# Nanobody substitutions against a head-to-tail adaptor

A glutamate stands out on the helical face of this head-to-tail adaptor, placing a negative charge beside a patch of isoleucines and leucine. The starting nanobody hydrogen-bonded to it through CDR2, while CDR3 and framework residues covered the neighbouring surface.

Target sequence: MINDTDKAVTLEFPDAETAYAGAPSVIGEIGWVAEQAALRPIGVQLGREFWLRKAAVLDRIALNEVAEYSAEVAEDAVQAAASAALRLIEFDEQNHNDSGRSGPGSLRFWDPIVGAGRRAYVRQQYLSWSLSQGS

Starting nanobody: QVKLEESGGGLVQAGGSLRLSCAASGRTFSTYTMGWFRQTPGKERELVAAITSRRGSTHYADSVKGRFTISRDNAKSTVYLQMNSLKPEDTAVYYCAAFYGTDFGSYWGPGTQVTVSS

Predicted structure:
Amino acid sequence: MINDTDKAVTLEFPDAETAYAGAPSVIGEIGWVAEQAALRPIGVQLGREFWLRKAAVLDRIALNEVAEYSAEVAEDAVQAAASAALRLIEFDEQNHNDSGRSGPGSLRFWDPIVGAGRRAYVRQQYLSWSLSQGS
Amino acid sequence: QVKLEESGGGLVQAGGSLRLSCAASGRTFSTYTMGWFRQTPGKERELVAAITSRRGSTHYADSVKGRFTISRDNAKSTVYLQMNSLKPEDTAVYYCAAFYGTDFGSYWGPGTQVTVSS
């Protein structure tokens, strides 16, 4: 039997398969993010969902390219994923969201110097967000 | 900023081929994901093909897999869509788009009409 405390600990460090199990297709997410940016009224800031889904799809692309190609080919995708992850982290810090949307406990266990730590934050946040949509 | 201009659209019979081109101007073309959307009247735009930055992977909608091929030439700042085995349902305005660049913006061309007749 898994209680709420065990679920919270399990969610802190999800792998990509767990984090993205319910995610829509990569091509669909690429299109959604591109259209949200294009449809934005002048002066209206994009919300957290946009930055989260953008970081998530770039993380998925980078994972696919690392799995399918050489490190040289995948380098641009990995950098893009790390940059988008950093943007989400900066968004969350600017808004100081302590509401628990990212789960119970601390929201800060990423490494801003290492891109892999930034991308791990995205996976944790995406899983937490997607579960909140389904409950 | 990136400015985009499509070309290569037109009228073609079913089963035929067309090659769309999208010329980009502006800095850092190679850092953008480039894609082709299409839109028919009364329907939402659909991203049918995307190629990630510089030398990245390609992604296709199921409706065009095996028939369409996206490619890029970073030296010429140009992205291409080779469309083979065209069907009447491929009739649409096709838009070139650049997105996921360093400025996090999304840029679109004015579109080019593709009409596939029976």

Nothing was measured at the bench, so all structures and outcomes are computed predictions. Numbering runs sequentially along each chain and follows no antibody scheme.

## Ser53Tyr

Ser53Tyr left predicted affinity about the same as the starting design's. In CDR2, serine had only grazed target Asp76 and Ala77, whereas tyrosine rested against target Asp76 and Ala80. The ring apparently fitted without adding much, and it was not kept.

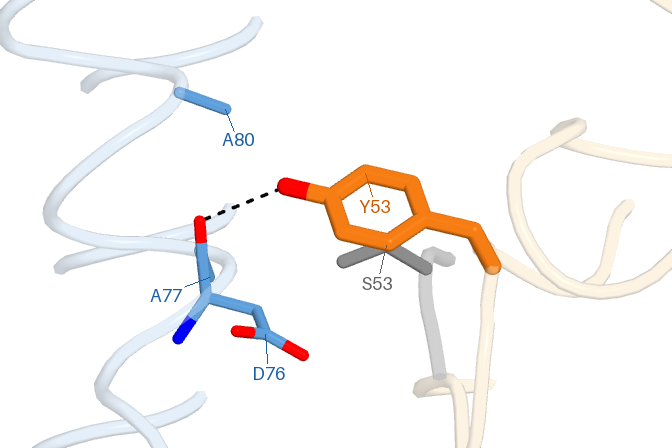
Ser53Tyr, with the old side chain gray, the new one orange, and target Asp76, Ala77 and Ala80 blue. Here and below, any dashes link polar atoms that lie close in one sampled model; the text goes by what most predictions agree on, which may be fewer bonds.

## Ser57Thr + Phe104Tyr

With Ser57Thr + Phe104Tyr, computed binding went down sharply. Ser57 in CDR2 had hydrogen-bonded to target Glu65, and Phe104 in CDR3 had lain against target Trp51 and Lys54. The additions were only a methyl and a hydroxyl, yet the variant could not be placed reliably, and neither can be blamed alone.

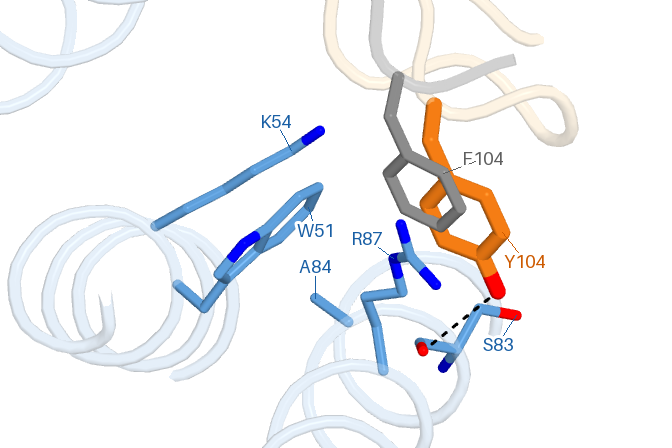
Phe104Tyr, shown with target Trp51, Lys54 and Arg87.

## Arg54Ile + Tyr100Arg

Arg54Ile + Tyr100Arg was computed to be unfavorable. It removed the CDR2 charge that paired with target Asp76, along with the CDR3 ring that covered target Lys54 and Leu58. Either loss could matter, but the new binding geometry was too uncertain to interpret.

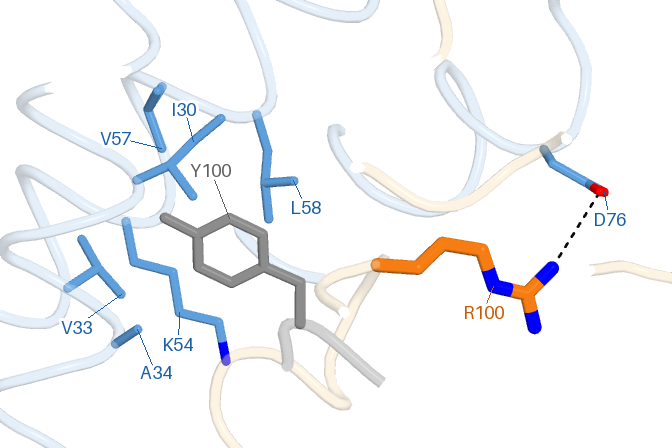
Tyr100Arg, shown with target Ile30, Lys54 and Leu58.

## Ala50His + Phe104Trp

The modelled interaction got much weaker with Ala50His + Phe104Trp. Ala50 in CDR2 had touched target Ile30, while the binder's Phe104 met target Trp51 and Lys54. Both replacements are bulkier, so crowding is plausible, though no dependable structure emerged to show it.

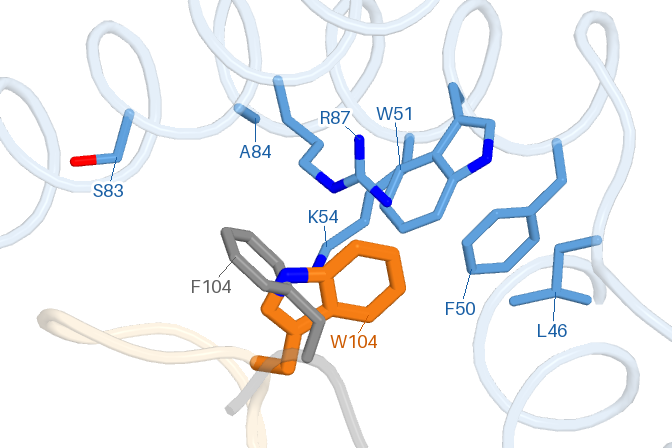
Phe104Trp, shown with target Phe50, Trp51 and Lys54.

## Ser106Met

Predicted affinity was lower for Ser106Met. This CDR3 serine had sat against target Ala37, where a long side chain may be hard to accommodate. Methionine's own contacts could not be established, and the starting design remained the running best.

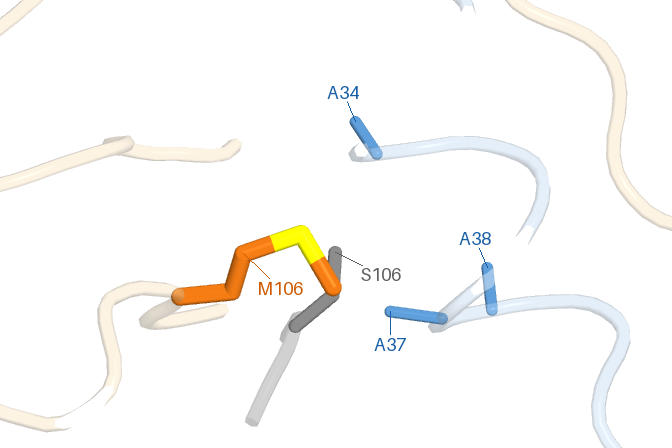
Ser106Met, shown with target Ala34, Ala37 and Ala38.

## Tyr100Trp

Computed binding went up with Tyr100Trp. The CDR3 tyrosine had contacted target Lys54 and Leu58. Tryptophan kept both and also reached target Ile30, Val33 and Val57, so its larger ring probably buried more of this nonpolar patch. The variant became the running best.

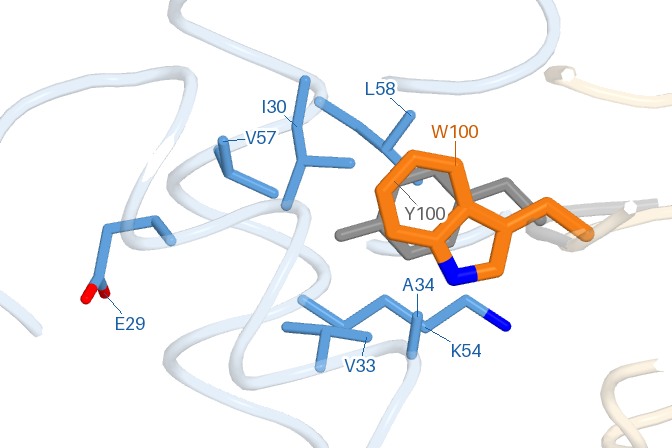
Tyr100Trp among target Ile30, Val33, Lys54, Val57 and Leu58.

## Ser53Arg

Ser53Arg was computed to be strongly unfavorable. Where serine had brushed target Asp76, arginine formed salt bridges with target Glu65 and Asp76. However, the nanobody shifted: its Ser57 lost a backbone hydrogen bond to target Glu65, and its Trp100 came away from target Ile30 and Val57. The new charge pairs apparently did not repay those losses.

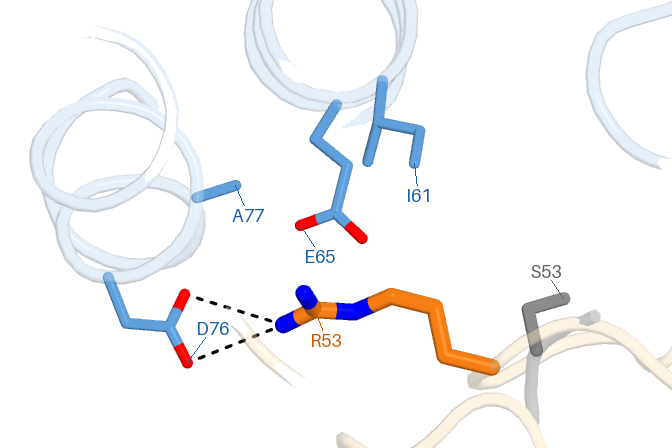
Ser53Arg near target Glu65 and Asp76, with the old binder overlaid on the new pose.

## Ser106Asp

Ser106Asp made the modelled interaction far weaker. In the running best, serine lay against target Ala38, whereas aspartate paired with target Arg40 and the binder moved. Despite some new contacts, binder residues Ala50, His59 and Trp100 all left target Ile30. Again, a salt bridge seems to have come at the cost of nonpolar packing.

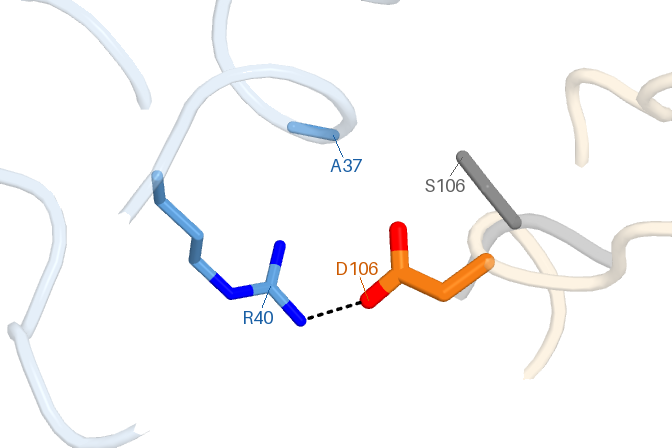
Ser106Asp near target Ala37 and Arg40, with the old binder overlaid on the new pose.

## Thr33Leu

Predicted affinity was higher with Thr33Leu, which was carried forward. The CDR1 threonine had no lasting partner, but leucine reached target Ile30, as the binder's Ala50 lost that contact. Next door, binder Tyr32 gained contacts with target Leu58, Ala77 and Ala80. The longer, nonpolar side chain may have helped seat CDR1 against the helices.

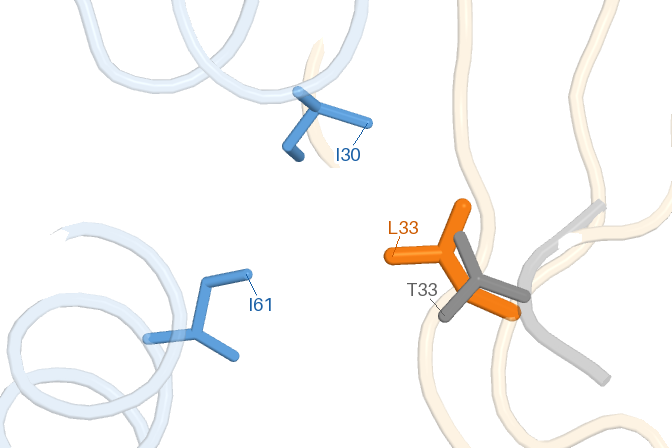
Thr33Leu beside target Ile30 and Ile61.

## Gly56Asn

Gly56Asn sent computed binding down steeply. The CDR2 glycine had made no consistent contact, and asparagine only skimmed target Tyr69. Meanwhile, binder Tyr32 lost target Leu58 and Ala80, and binder Ser57 stopped packing against target Glu65. The cost may have come indirectly, through altered loop positioning.

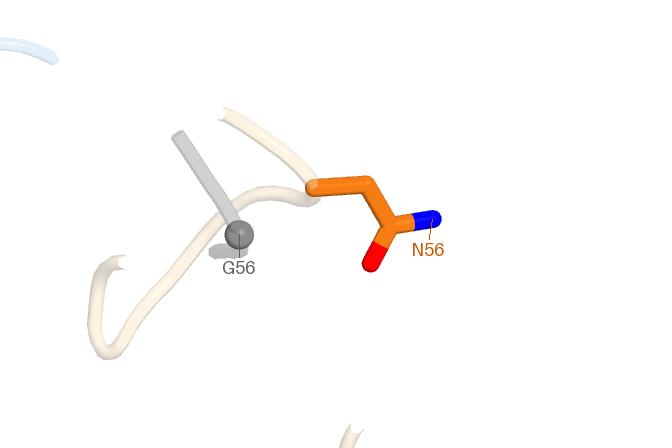
Gly56Asn, with no target residue near enough to draw.

## Gly56Asn + His59Trp

Gly56Asn + His59Trp was computed to be favorable, and both substitutions entered the running best. In CDR2, His59 had touched target Val26 and Ile27, and tryptophan extended that coverage to target Ile30 and Ile61. Binder position 56 had no stable contact before or after, while binder Thr52 and Ser57 loosened their hold on target Glu65. Since Gly56Asn alone had been harmful, the gain probably came from tryptophan's broader nonpolar surface.

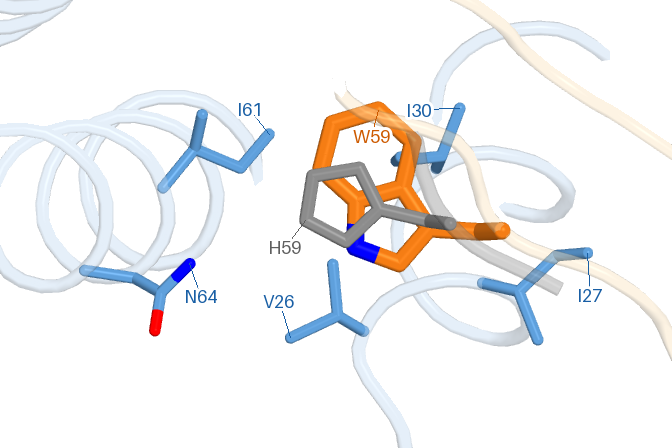
His59Trp among target Val26, Ile27, Ile30 and Ile61.

## Phe104Leu

Computed binding hardly moved with Phe104Leu, which was not retained. This CDR3 position exchanged target Lys54 for target Trp51. The binder's framework Phe37 gained target Glu35, while its Tyr32 lost target Leu58, Asp76 and Ala77, changes that may have roughly cancelled.

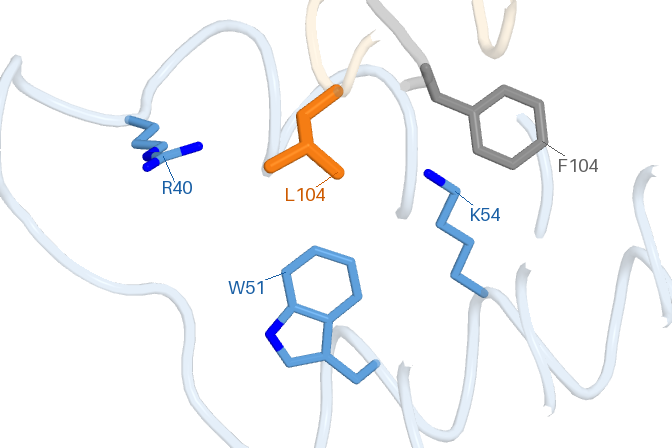
Phe104Leu near target Trp51 and Lys54, with the old binder overlaid on the new pose.

## Ser57Asp

For Ser57Asp, predicted affinity was much lower. Serine had hydrogen-bonded to target Glu65, but aspartate found no lasting partner, plausibly because the two carboxylates repel. The nanobody repositioned, and its framework Arg45 lost a salt bridge to target Glu35.

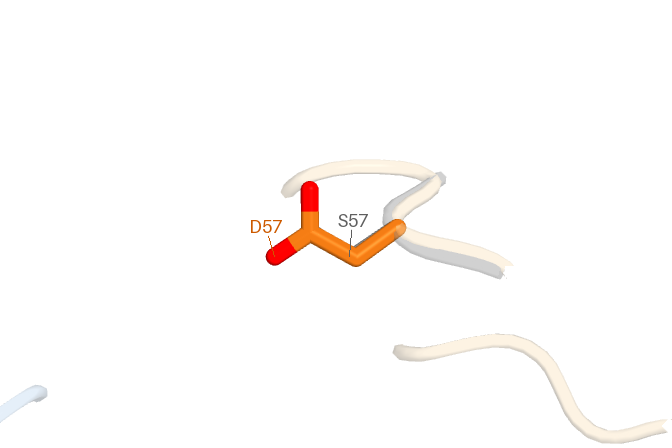
Ser57Asp, with the old binder overlaid on the new pose and no target residue near enough to draw.

## Arg55Gly + Trp59His

The modelled interaction got weaker with Arg55Gly + Trp59His. Glycine gave up arginine's contact with target Val73, and histidine kept target Val26, Ile27 and Ile30 but no longer reached target Ile61. Both CDR2 substitutions reduced packing, so their shares of the loss cannot be separated.

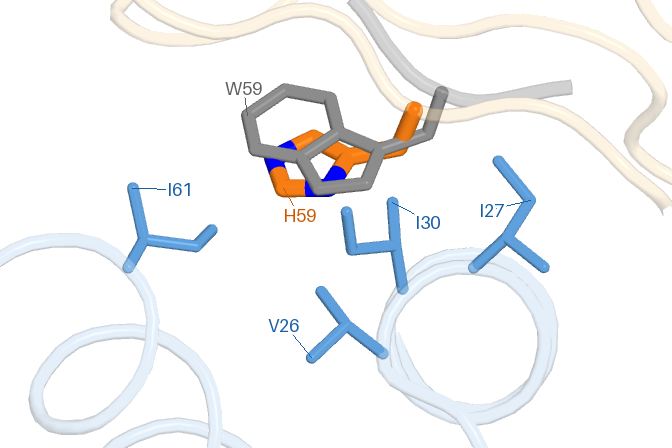
Trp59His, shown with target Val26, Ile27, Ile30 and Ile61.

## Arg54Lys

Arg54Lys was computed to be roughly neutral. Arginine had rested against target Asp76. Lysine formed a salt bridge there, touched target Val73 and hydrogen-bonded to the backbone of target Glu72. The contacts do not explain why no gain followed, and arginine stayed.

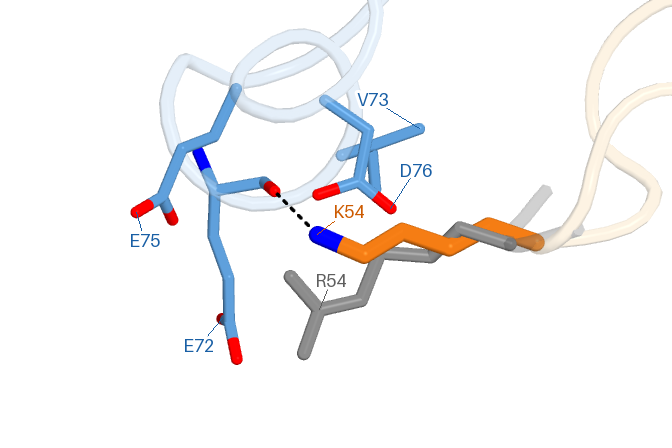
Arg54Lys beside target Glu72, Val73 and Asp76.

## Tyr32Phe

Predicted affinity was essentially unchanged by Tyr32Phe. The CDR1 ring still met target Leu58, Asp76, Ala77 and Ala80, and it added target Ile61. This suggests that the hydroxyl contributed little, and the running best stood.

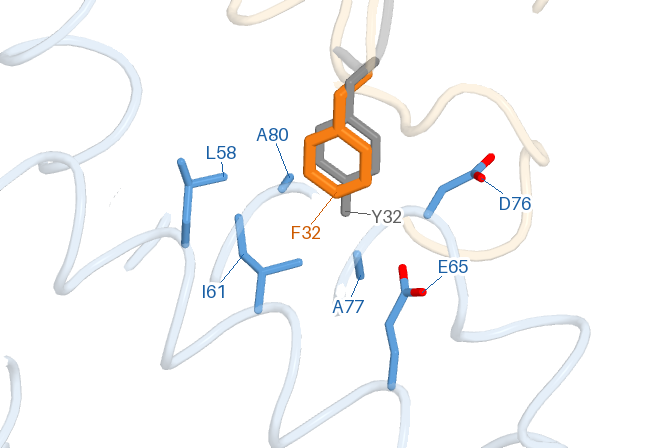
Tyr32Phe among target Leu58, Ile61, Asp76, Ala77 and Ala80.

## Tyr32Leu

With Tyr32Leu, the modelled interaction got stronger, giving a new running best. Leucine kept target Asp76 and Ala77 but gave up target Leu58 and Ala80. In CDR2, Arg55 gained packing against target Glu65 and a hydrogen bond to the backbone of target Val73, while Ser57 bonded to target Asn64. Removing the ring, which phenylalanine had preserved, may have let that loop settle closer.

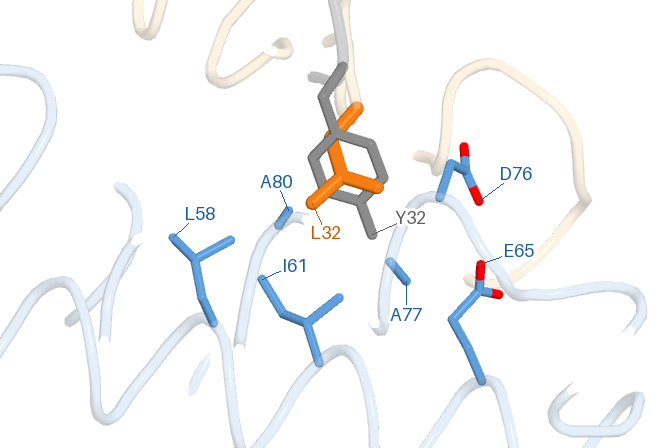
Tyr32Leu, shown with target Leu58, Asp76, Ala77 and Ala80.

## Ser57Pro

Ser57Pro brought computed binding down. Serine had hydrogen-bonded to target Asn64, Glu65 and Glu68. Proline, with neither a hydroxyl nor a backbone NH, merely leaned on target Asn64 and Glu65. Binder Arg55 also lost its newly gained contacts, and these losses probably outweighed gains elsewhere.

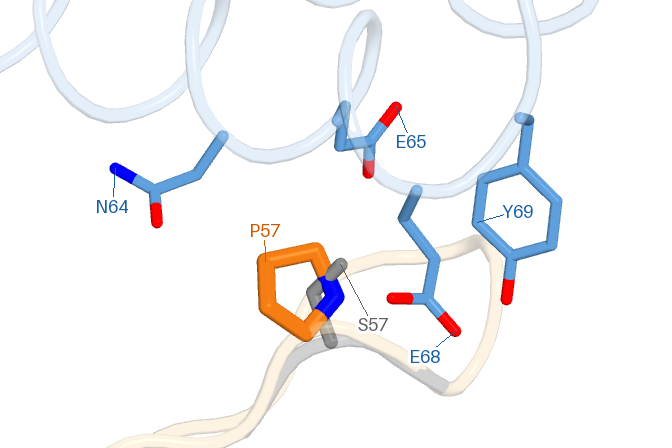
Ser57Pro beside target Asn64, Glu65, Glu68 and Tyr69.

## Tyr32Leu + Thr33Leu + Gly56Asn + His59Trp + Tyr100Trp

The best design overall carried these five substitutions. Its predicted affinity was far higher than the starting nanobody's, and its interface was modelled with confidence.

Final sequence: QVKLEESGGGLVQAGGSLRLSCAASGRTFSTLLMGWFRQTPGKERELVAAITSRRNSTWYADSVKGRFTISRDNAKSTVYLQMNSLKPEDTAVYYCAAFWGTDFGSYWGPGTQVTVSS

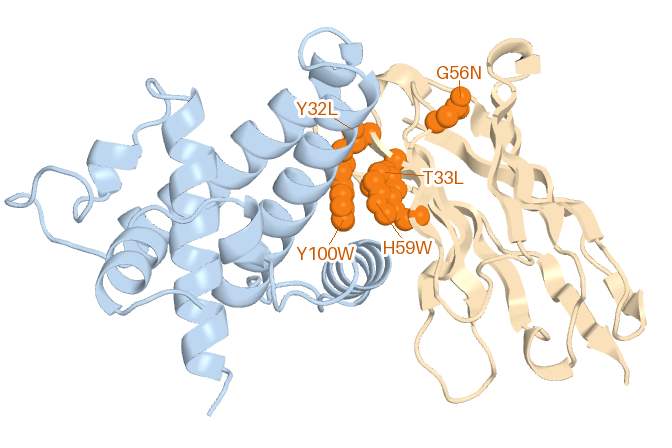
The final complex, with the target pale blue, the binder pale orange and the substituted side chains as orange spheres.

## What this target wants from a binder

The predictions favored broad nonpolar coverage around target Ile30. Binder Leu33, Leu47, Phe99 and Trp100 converged there, with Trp100 extending to target Val57 and Leu58. Binder Trp59 covered target Val26, Ile27 and Ile61. Size had to suit the location, since leucine was preferred over tyrosine at binder position 32.

Along the acidic edge, the favored design used a small hydrogen-bond donor, Ser57, against target Asn64, Glu65 and Glu68. It also supplied positive charge: Arg54 paired with target Asp76 (lysine did about as well), Arg55 with target Glu65 and Asp76, and framework Arg45 with target Glu35.

On the binder, the predictions argued against aspartate or proline at 57, methionine or aspartate at 106, arginine at 53, and Gly56Asn without Trp59. New salt bridges were a poor trade when they came with a shift that pulled Trp100 away from target Ile30.